Side chains at the interface of a nanobody and a cyclophilin-like protein

The starting design is a 121-residue nanobody that sits against several strands and neighbouring loops of its target, a cyclophilin-like domain-containing protein. Every structure and outcome here is a computed prediction, and no binding has been measured.

Target sequence: MSLALIINGTTLHVTLANNSSAEELKKKLSSGNVTINMKDYSNFEKVGDLGFSLPTNDEDIHTDFGDLILYEGHYFVIYYDKNHWNFTKIGKIQNISQNELKKLLGSGNVTVTLKLGSN

Starting nanobody: QVQLVESGGGVVQPGRSLRLSCAASGFIFINGTMGWYRQAPGKQRELVASITTSSGRTYYADSVKGRFTISRDNSKNTMYLQMNSLKPEDTAVYYCAKSSKQYIEDRVDVWGQGTQVTVSS

Computed backbone of the complex, before any changes:
């Protein structure tokens, strides 16, 4: 099972983590797509509020580009560089380079849409 | 209890530099973020820069990128703000802040008393 992440008309495929946080996100997306207004933070990540809470499965995680993170149950975070914190992993963007991801996300705010992907 | 004491403020001419220090006491190391806020007369207090306590990841407001540098000296439990190429619009009271959150904007747990920085000719 995968998600699709839509950014500026481009669809990216996401491999979901195997945890209750990712499972609950899938359930939410069964009721409709989720659009998230995201801001750039520290030139390493885009962060936005889901608008709802998910269960957390926090671990000591070193992120890299393409990692999708749940922070404190309600922040959705797209990493395009490295960070280290107690995070819940939601998934990983597939088939993209760091430079391609940074270009797609842009230097400022970005709106992204989460939707269920094909089986 | 954690207390934060700022120092290094003063009056300087445009184009000059200052270095602010924030000494922490009541030593409690937990995962968190420290930062510098500033407030000009009649304006809202705004985040200038922050740094995480564990990984050292930094954030800078657009208005100060390339001019200001935040850093920490863990051995002295002190955070610094190096302010270069100062402009009159940098004039404000600068506050040290500490949070248990990765995003210090979500909640500041401890504030310092503030130190005045005035940039004028």

Residues are numbered sequentially along each chain, not by an antibody scheme. The nanobody's CDR3 loop lies against an aromatic surface that includes the target's Tyr41, Tyr71, Tyr75, Trp85 and Phe87, with acidic Glu45 and Glu72 alongside. CDR2 meets the target's Tyr41, Ser42, Phe44, Asn83 and Trp85, and CDR1 also touches that tryptophan. Each trial alters the parent sequence, meaning the best design so far, and is compared with it.

The first trial is Y103L. In CDR3, the binder's Tyr103 rests against the target's Tyr41, Glu45, Val47, Tyr71 and Tyr75, and forms a hydrogen bond with Glu45. The predicted effect is strongly negative, and the parent sequence stands. The variant cannot be placed reliably on the target, so its contacts are unknown. Leucine has neither the broad ring nor the hydroxyl of tyrosine, and probably cannot serve a site that offers both aromatic packing and a polar partner.

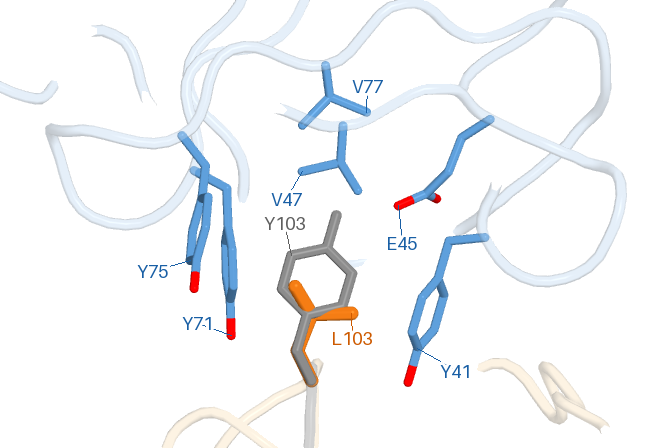
Y103L laid onto the parent's pose, with the old side chain gray, the new one orange, and target residues including Tyr41, Glu45 and Tyr71 blue. Here and below, any dashes link polar atoms that lie close in one sampled model; the discussion ignores those that don't recur across predictions.

R57D replaces a CDR2 arginine that lies against the target's Phe44 and Asn83. The variant is a far poorer predicted binder and is set aside. It too lacks a dependable pose. Aspartate shortens the side chain and reverses its charge, and the charge may be unwelcome beside a target loop that carries Asp81.

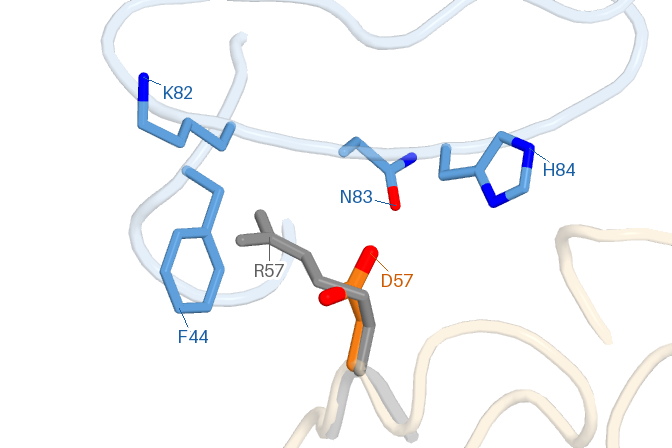
R57D laid onto the parent's pose, beside the target's Phe44, Lys82, Asn83 and His84.

The next trial pairs R57N with Y59L, changing the same arginine along with the binder's Tyr59, which leans on the target's Tyr41. The modelled interaction is about as strong as before, and neither substitution is kept. Leu59 still touches Tyr41, while Asn57 retains the Phe44 contact and hydrogen-bonds to the target's Asn83, as the binder's Ser55 now does too. These polar contacts may offset whatever the smaller side chains give up.

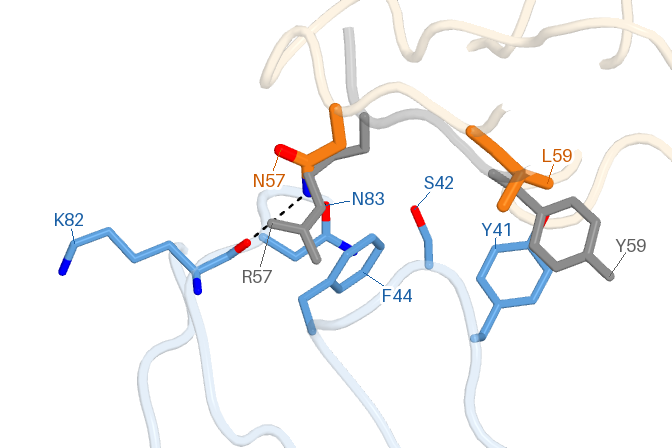
R57N and Y59L with the target's Tyr41, Ser42, Phe44, Lys82 and Asn83.

R57N is then tried alone, replacing the arginine beside the target's Phe44 and Asn83. The predicted effect is neutral, so arginine stays. Asn57 touches Phe44 and hydrogen-bonds to Asn83 and the target's Lys82 backbone, and the binder's Ser55 again bonds to Asn83. Position 57 apparently does not need a positive charge. Since asparagine and aspartate are nearly the same size, negative charge is the likelier problem with R57D.

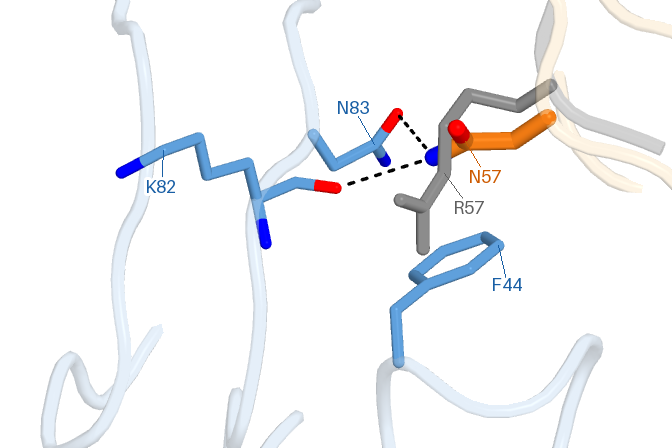
R57N beside the target's Phe44, Lys82 and Asn83.

K101S changes a CDR3 lysine that lies against the target's Glu72 and forms a salt bridge with it. The substitution is predicted to stabilize the complex and enters the parent sequence. Ser101 only grazes the target's Tyr71, Glu72 and Trp85, but hydrogen bonds appear elsewhere: the binder's Ser54, Ser55 and Gln102 backbone reach the target's His84 backbone, Asn83 and Tyr41, respectively. A small residue may let the loops settle more closely, and an exposed salt bridge is often worth little because water competes for both charges.

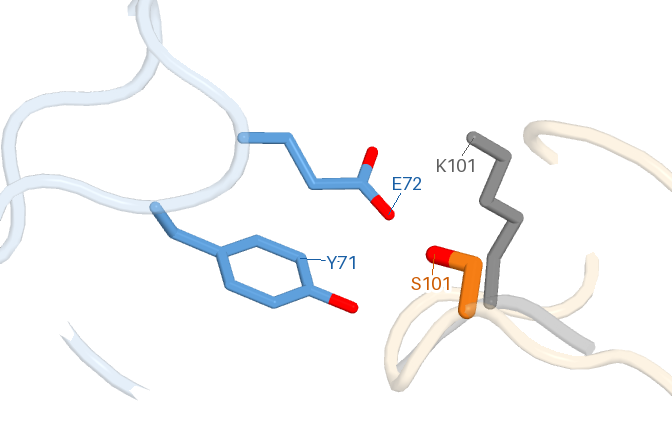
K101S with the target's Tyr71 and Glu72.

S101M puts methionine in place of that serine, with its light contact to the target's Tyr71, Glu72 and Trp85. The modelled interaction gets weaker, and serine remains. No trustworthy pose emerges, but both lysine and uncharged methionine rank below serine, which suggests that a long side chain is the difficulty here.

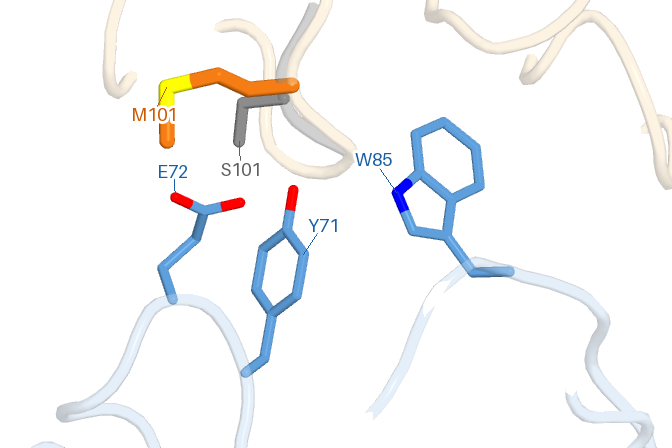
S101M near the target's Tyr71, Glu72 and Trp85.

In CDR2, T52I alters a threonine that rests on the target's Trp85. The result is a better predicted binder, and it becomes the parent sequence. Ile52 keeps that contact, while the binder's Ser54 and Ser55 now fit against the target's His84, with Ser55 against Asn83 as well. Isoleucine is branched like threonine but wholly nonpolar, which probably suits the tryptophan ring better.

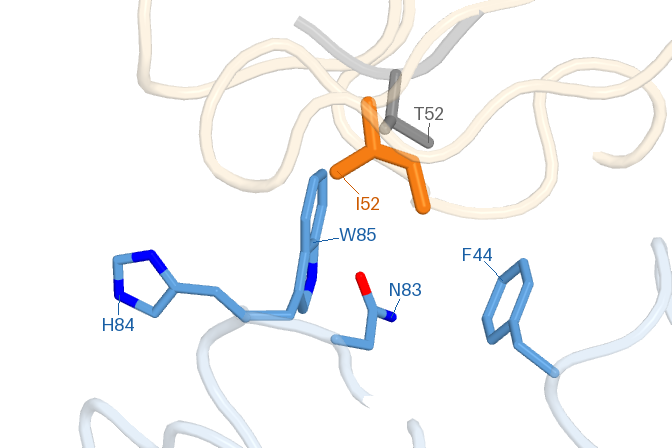
T52I with the target's Phe44, Asn83, His84 and Trp85.

G32S adds a small side chain in CDR1, where glycine only brushes the target's Trp85. The predicted effect is positive, and the substitution is carried forward. Ser32 makes the same faint contact, so the contacts do not explain the gain. Serine might make the loop less flexible, but that is conjecture.

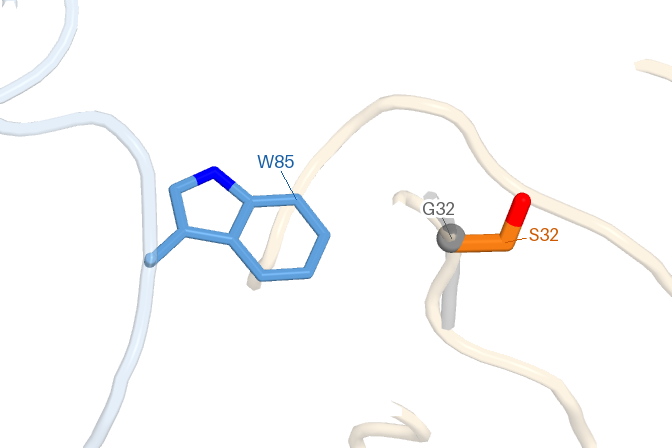
G32S beside the target's Trp85.

N31W and R107N come together. In the current parent sequence, Asn31 of CDR1 hardly reaches the target's Trp85, and Arg107 of CDR3 forms a salt bridge with the target's Glu72. The pair is predicted to destabilize the complex greatly and is dropped. Trp31 spreads over the target's Asp60, His84 and Trp85, whereas Asn107 has no consistent partner. Losing the salt bridge may be costly, or the bulky tryptophan may shift the fit; the trial cannot separate these possibilities.

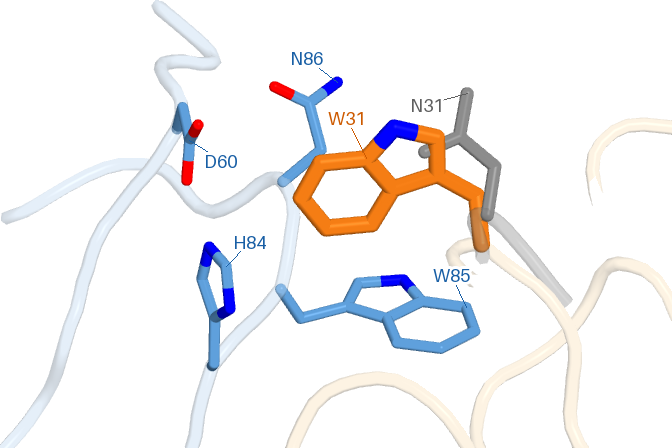
N31W with the target's Asp60, His84, Trp85 and Asn86.

Another trial combines Y59K and Q102M. The binder's Tyr59 by now just skims the target's Ser42. Its Gln102 sits against the target's Tyr71, Trp85 and Phe87, hydrogen-bonding to Tyr79 and Asn83 and, through its backbone, to Tyr71. The modelled interaction gets much stronger, and both substitutions join the parent sequence.

Met102 keeps the aromatic contacts and the backbone bond while giving up the side-chain hydrogen bonds. Lys59 lies along the target's Tyr41 and Ser42, and the binder's Glu105 gains packing and a hydrogen bond with Tyr41. Flexible, nonpolar methionine plausibly suits a pocket lined with rings, and it is cheaper to remove from water than glutamine, but the credit belongs to the pair.

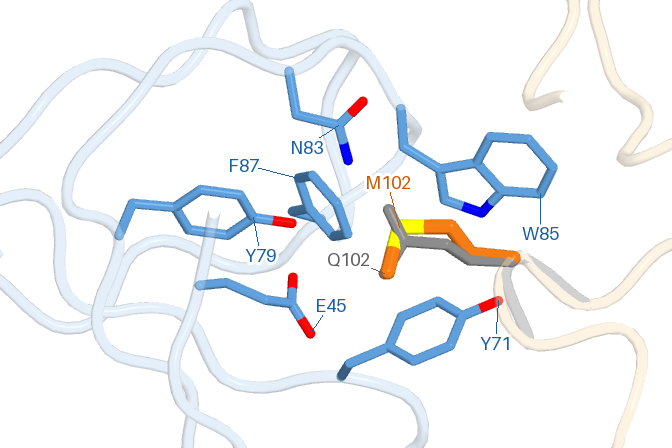
Q102M among target residues including Tyr71, Tyr79, Asn83, Trp85 and Phe87.

R57Y revisits the binder's Arg57, which now touches the target's Phe44, makes a salt bridge with Asp81 and hydrogen-bonds to the Lys82 backbone. This variant is a poorer predicted binder, so arginine is retained. Tyr57 preserves the Phe44 and Lys82 interactions and touches Asn83, but the salt bridge is gone. So are the backbone bond from the binder's Thr58 to the target's Ser42 and the packing of the CDR2 serines on the target's His84. As neutral asparagine is tolerated in an earlier parent, the rigid ring may matter more than the missing charge.

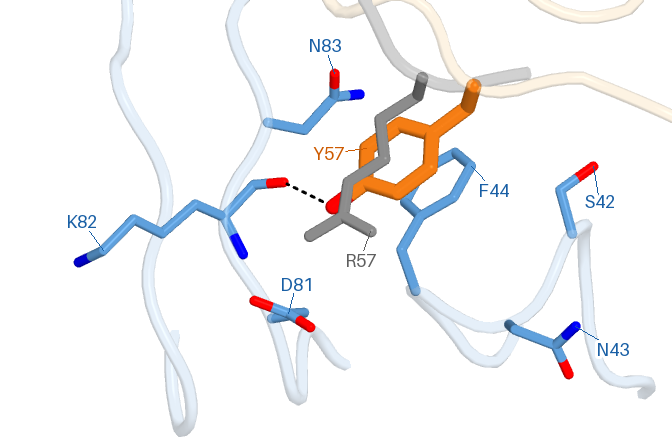
R57Y with target residues including Phe44, Asp81, Lys82 and Asn83.

K59E reverses the charge of the binder's lysine next to the target's Tyr41 and Ser42. The predicted effect is large and negative, and lysine stays. Glu59 touches and hydrogen-bonds to Ser42 but leaves Tyr41, and the binder's Glu105 loses its hold on that tyrosine too. One plausible reading is that the two binder glutamates repel each other, disrupting the contacts around Tyr41.

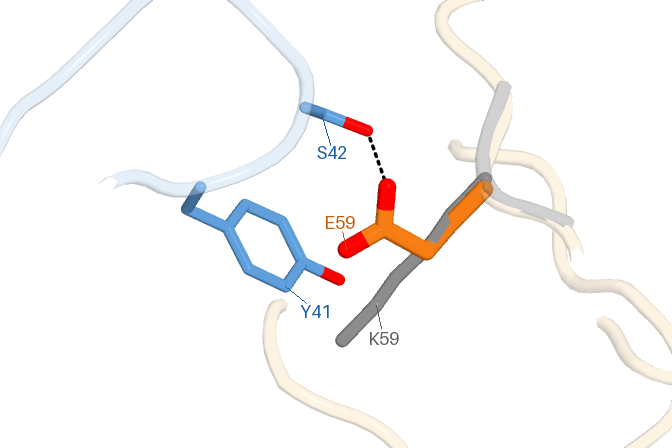
K59E beside the target's Tyr41 and Ser42.

M102F introduces a ring where the binder's methionine nestles among the target's Tyr71, Trp85 and Phe87. It is predicted to destabilize the complex and is not adopted. Phe102 keeps those neighbours and the backbone bond to Tyr71, and also reaches the target's Tyr41, Phe44 and Asn83, while the binder's Ser55 slips off the target's His84. Wider contact need not mean a better fit: a stiff ring may crowd a space to which methionine can adapt.

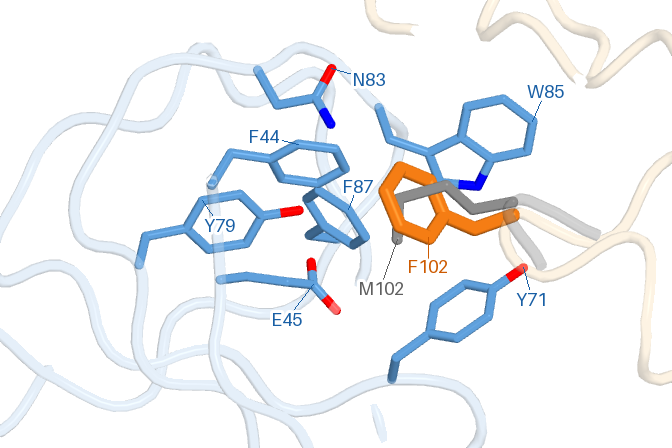
M102F among target residues including Phe44, Tyr71, Asn83, Trp85 and Phe87.

I52H exchanges the binder's isoleucine on the target's Trp85 for histidine. The modelled interaction gets weaker, leaving the parent sequence unchanged. His52 still meets Trp85 and adds a hydrogen bond to the target's Asn83, but the binder's Ser54 loses its bond to the target's His84 backbone. With threonine and histidine both ranking below isoleucine, this position seems to prefer nonpolar packing.

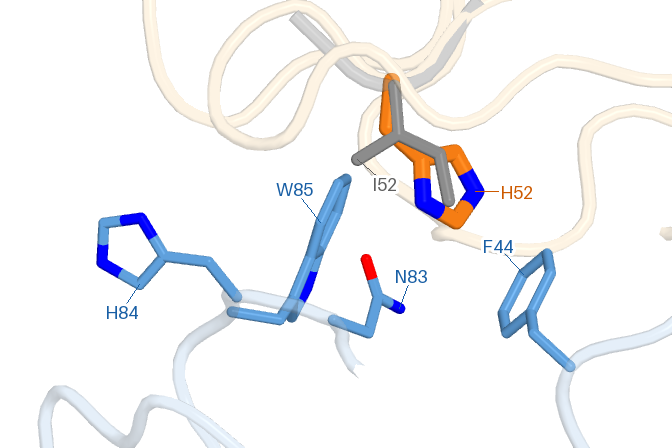
I52H with the target's Phe44, Asn83, His84 and Trp85.

K59F and M102S together replace the binder's lysine on the target's Tyr41 and Ser42 and its methionine among Tyr71, Trp85 and Phe87. A much poorer predicted binder results, and neither substitution is kept. Phe59 makes only glancing contact with Ser42. Ser102 retains the backbone bond and touches Tyr71 and Trp85, but no longer reaches Phe87. An underfilled pocket and the lost Tyr41 contact could both contribute.

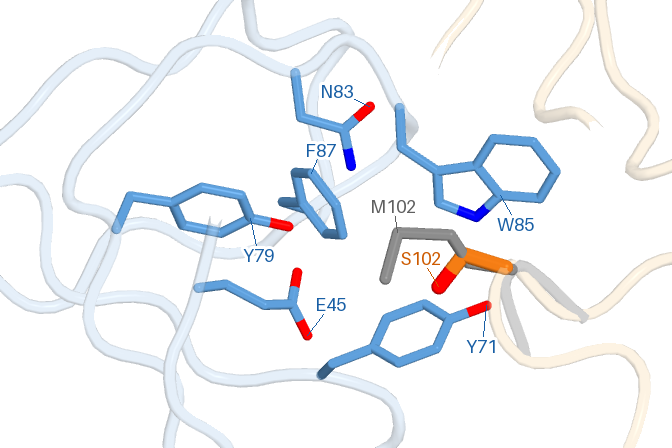
M102S among target residues including Tyr71, Trp85 and Phe87.

T33Q lengthens a CDR1 residue that scarcely meets the target's Trp85. Its predicted effect is negative, and threonine remains. Gln33 rests on Trp85 and hydrogen-bonds to the target's Tyr41, and the binder's Met102 gains contact with the target's Tyr41 and Phe44. These changes look favorable and do not account for the outcome.

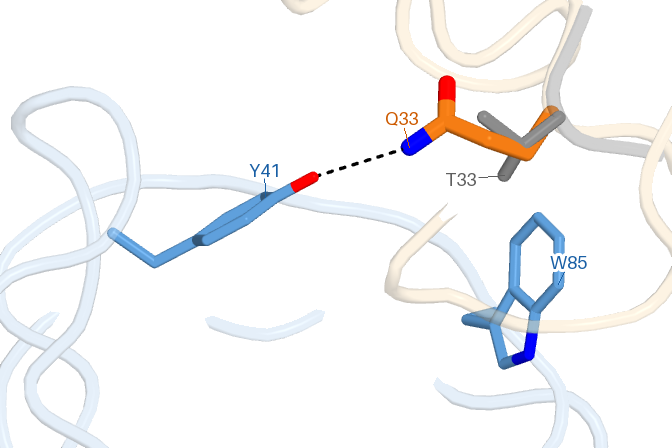
T33Q with the target's Tyr41 and Trp85.

The best design of the series carries G32S, T52I, Y59K, K101S and Q102M. It is a far better predicted binder than the starting nanobody, and its interface is modelled with confidence.

Final sequence: QVQLVESGGGVVQPGRSLRLSCAASGFIFINSTMGWYRQAPGKQRELVASIITSSGRTKYADSVKGRFTISRDNSKNTMYLQMNSLKPEDTAVYYCAKSSSMYIEDRVDVWGQGTQVTVSS

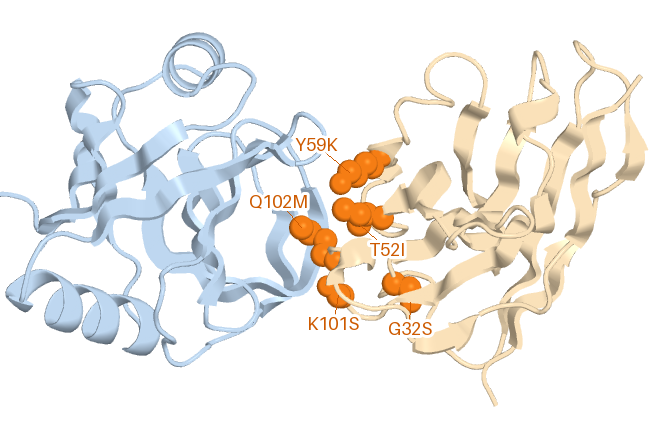
The whole final complex, with the target pale blue, the binder pale orange and the side chains that differ from the start as orange spheres.

For this target, the predictions favor a CDR3 that fits the aromatic surface without crowding it. That means tyrosine at binder position 103, offering a ring and a hydrogen bond to the target's Glu45, and a small residue such as serine at 101. At 102, flexible methionine is preferred to phenylalanine, and it ranks well in combination with lysine at 59. Nearby, the binder's Glu105, Asp106 and Arg107 make polar contacts with the target's Tyr41, Tyr75 and Glu72, respectively, though none is tested alone.

In CDR2, the predictions favor nonpolar isoleucine at 52 against the target's Trp85, with Ser54 and Ser55 free to engage the target's His84 and Asn83. Arginine suits binder position 57, where asparagine does as well in the starting design, and serine is preferred to glycine at 32 in CDR1. The predictions argue against negative charge at 57 or 59, leucine at 103, long side chains at 101, glutamine at 33, and the rings tried at 52, 57 and 102. Several lower-ranked variants gain a local contact while losing others nearby, so a substitution is best judged across the whole interface.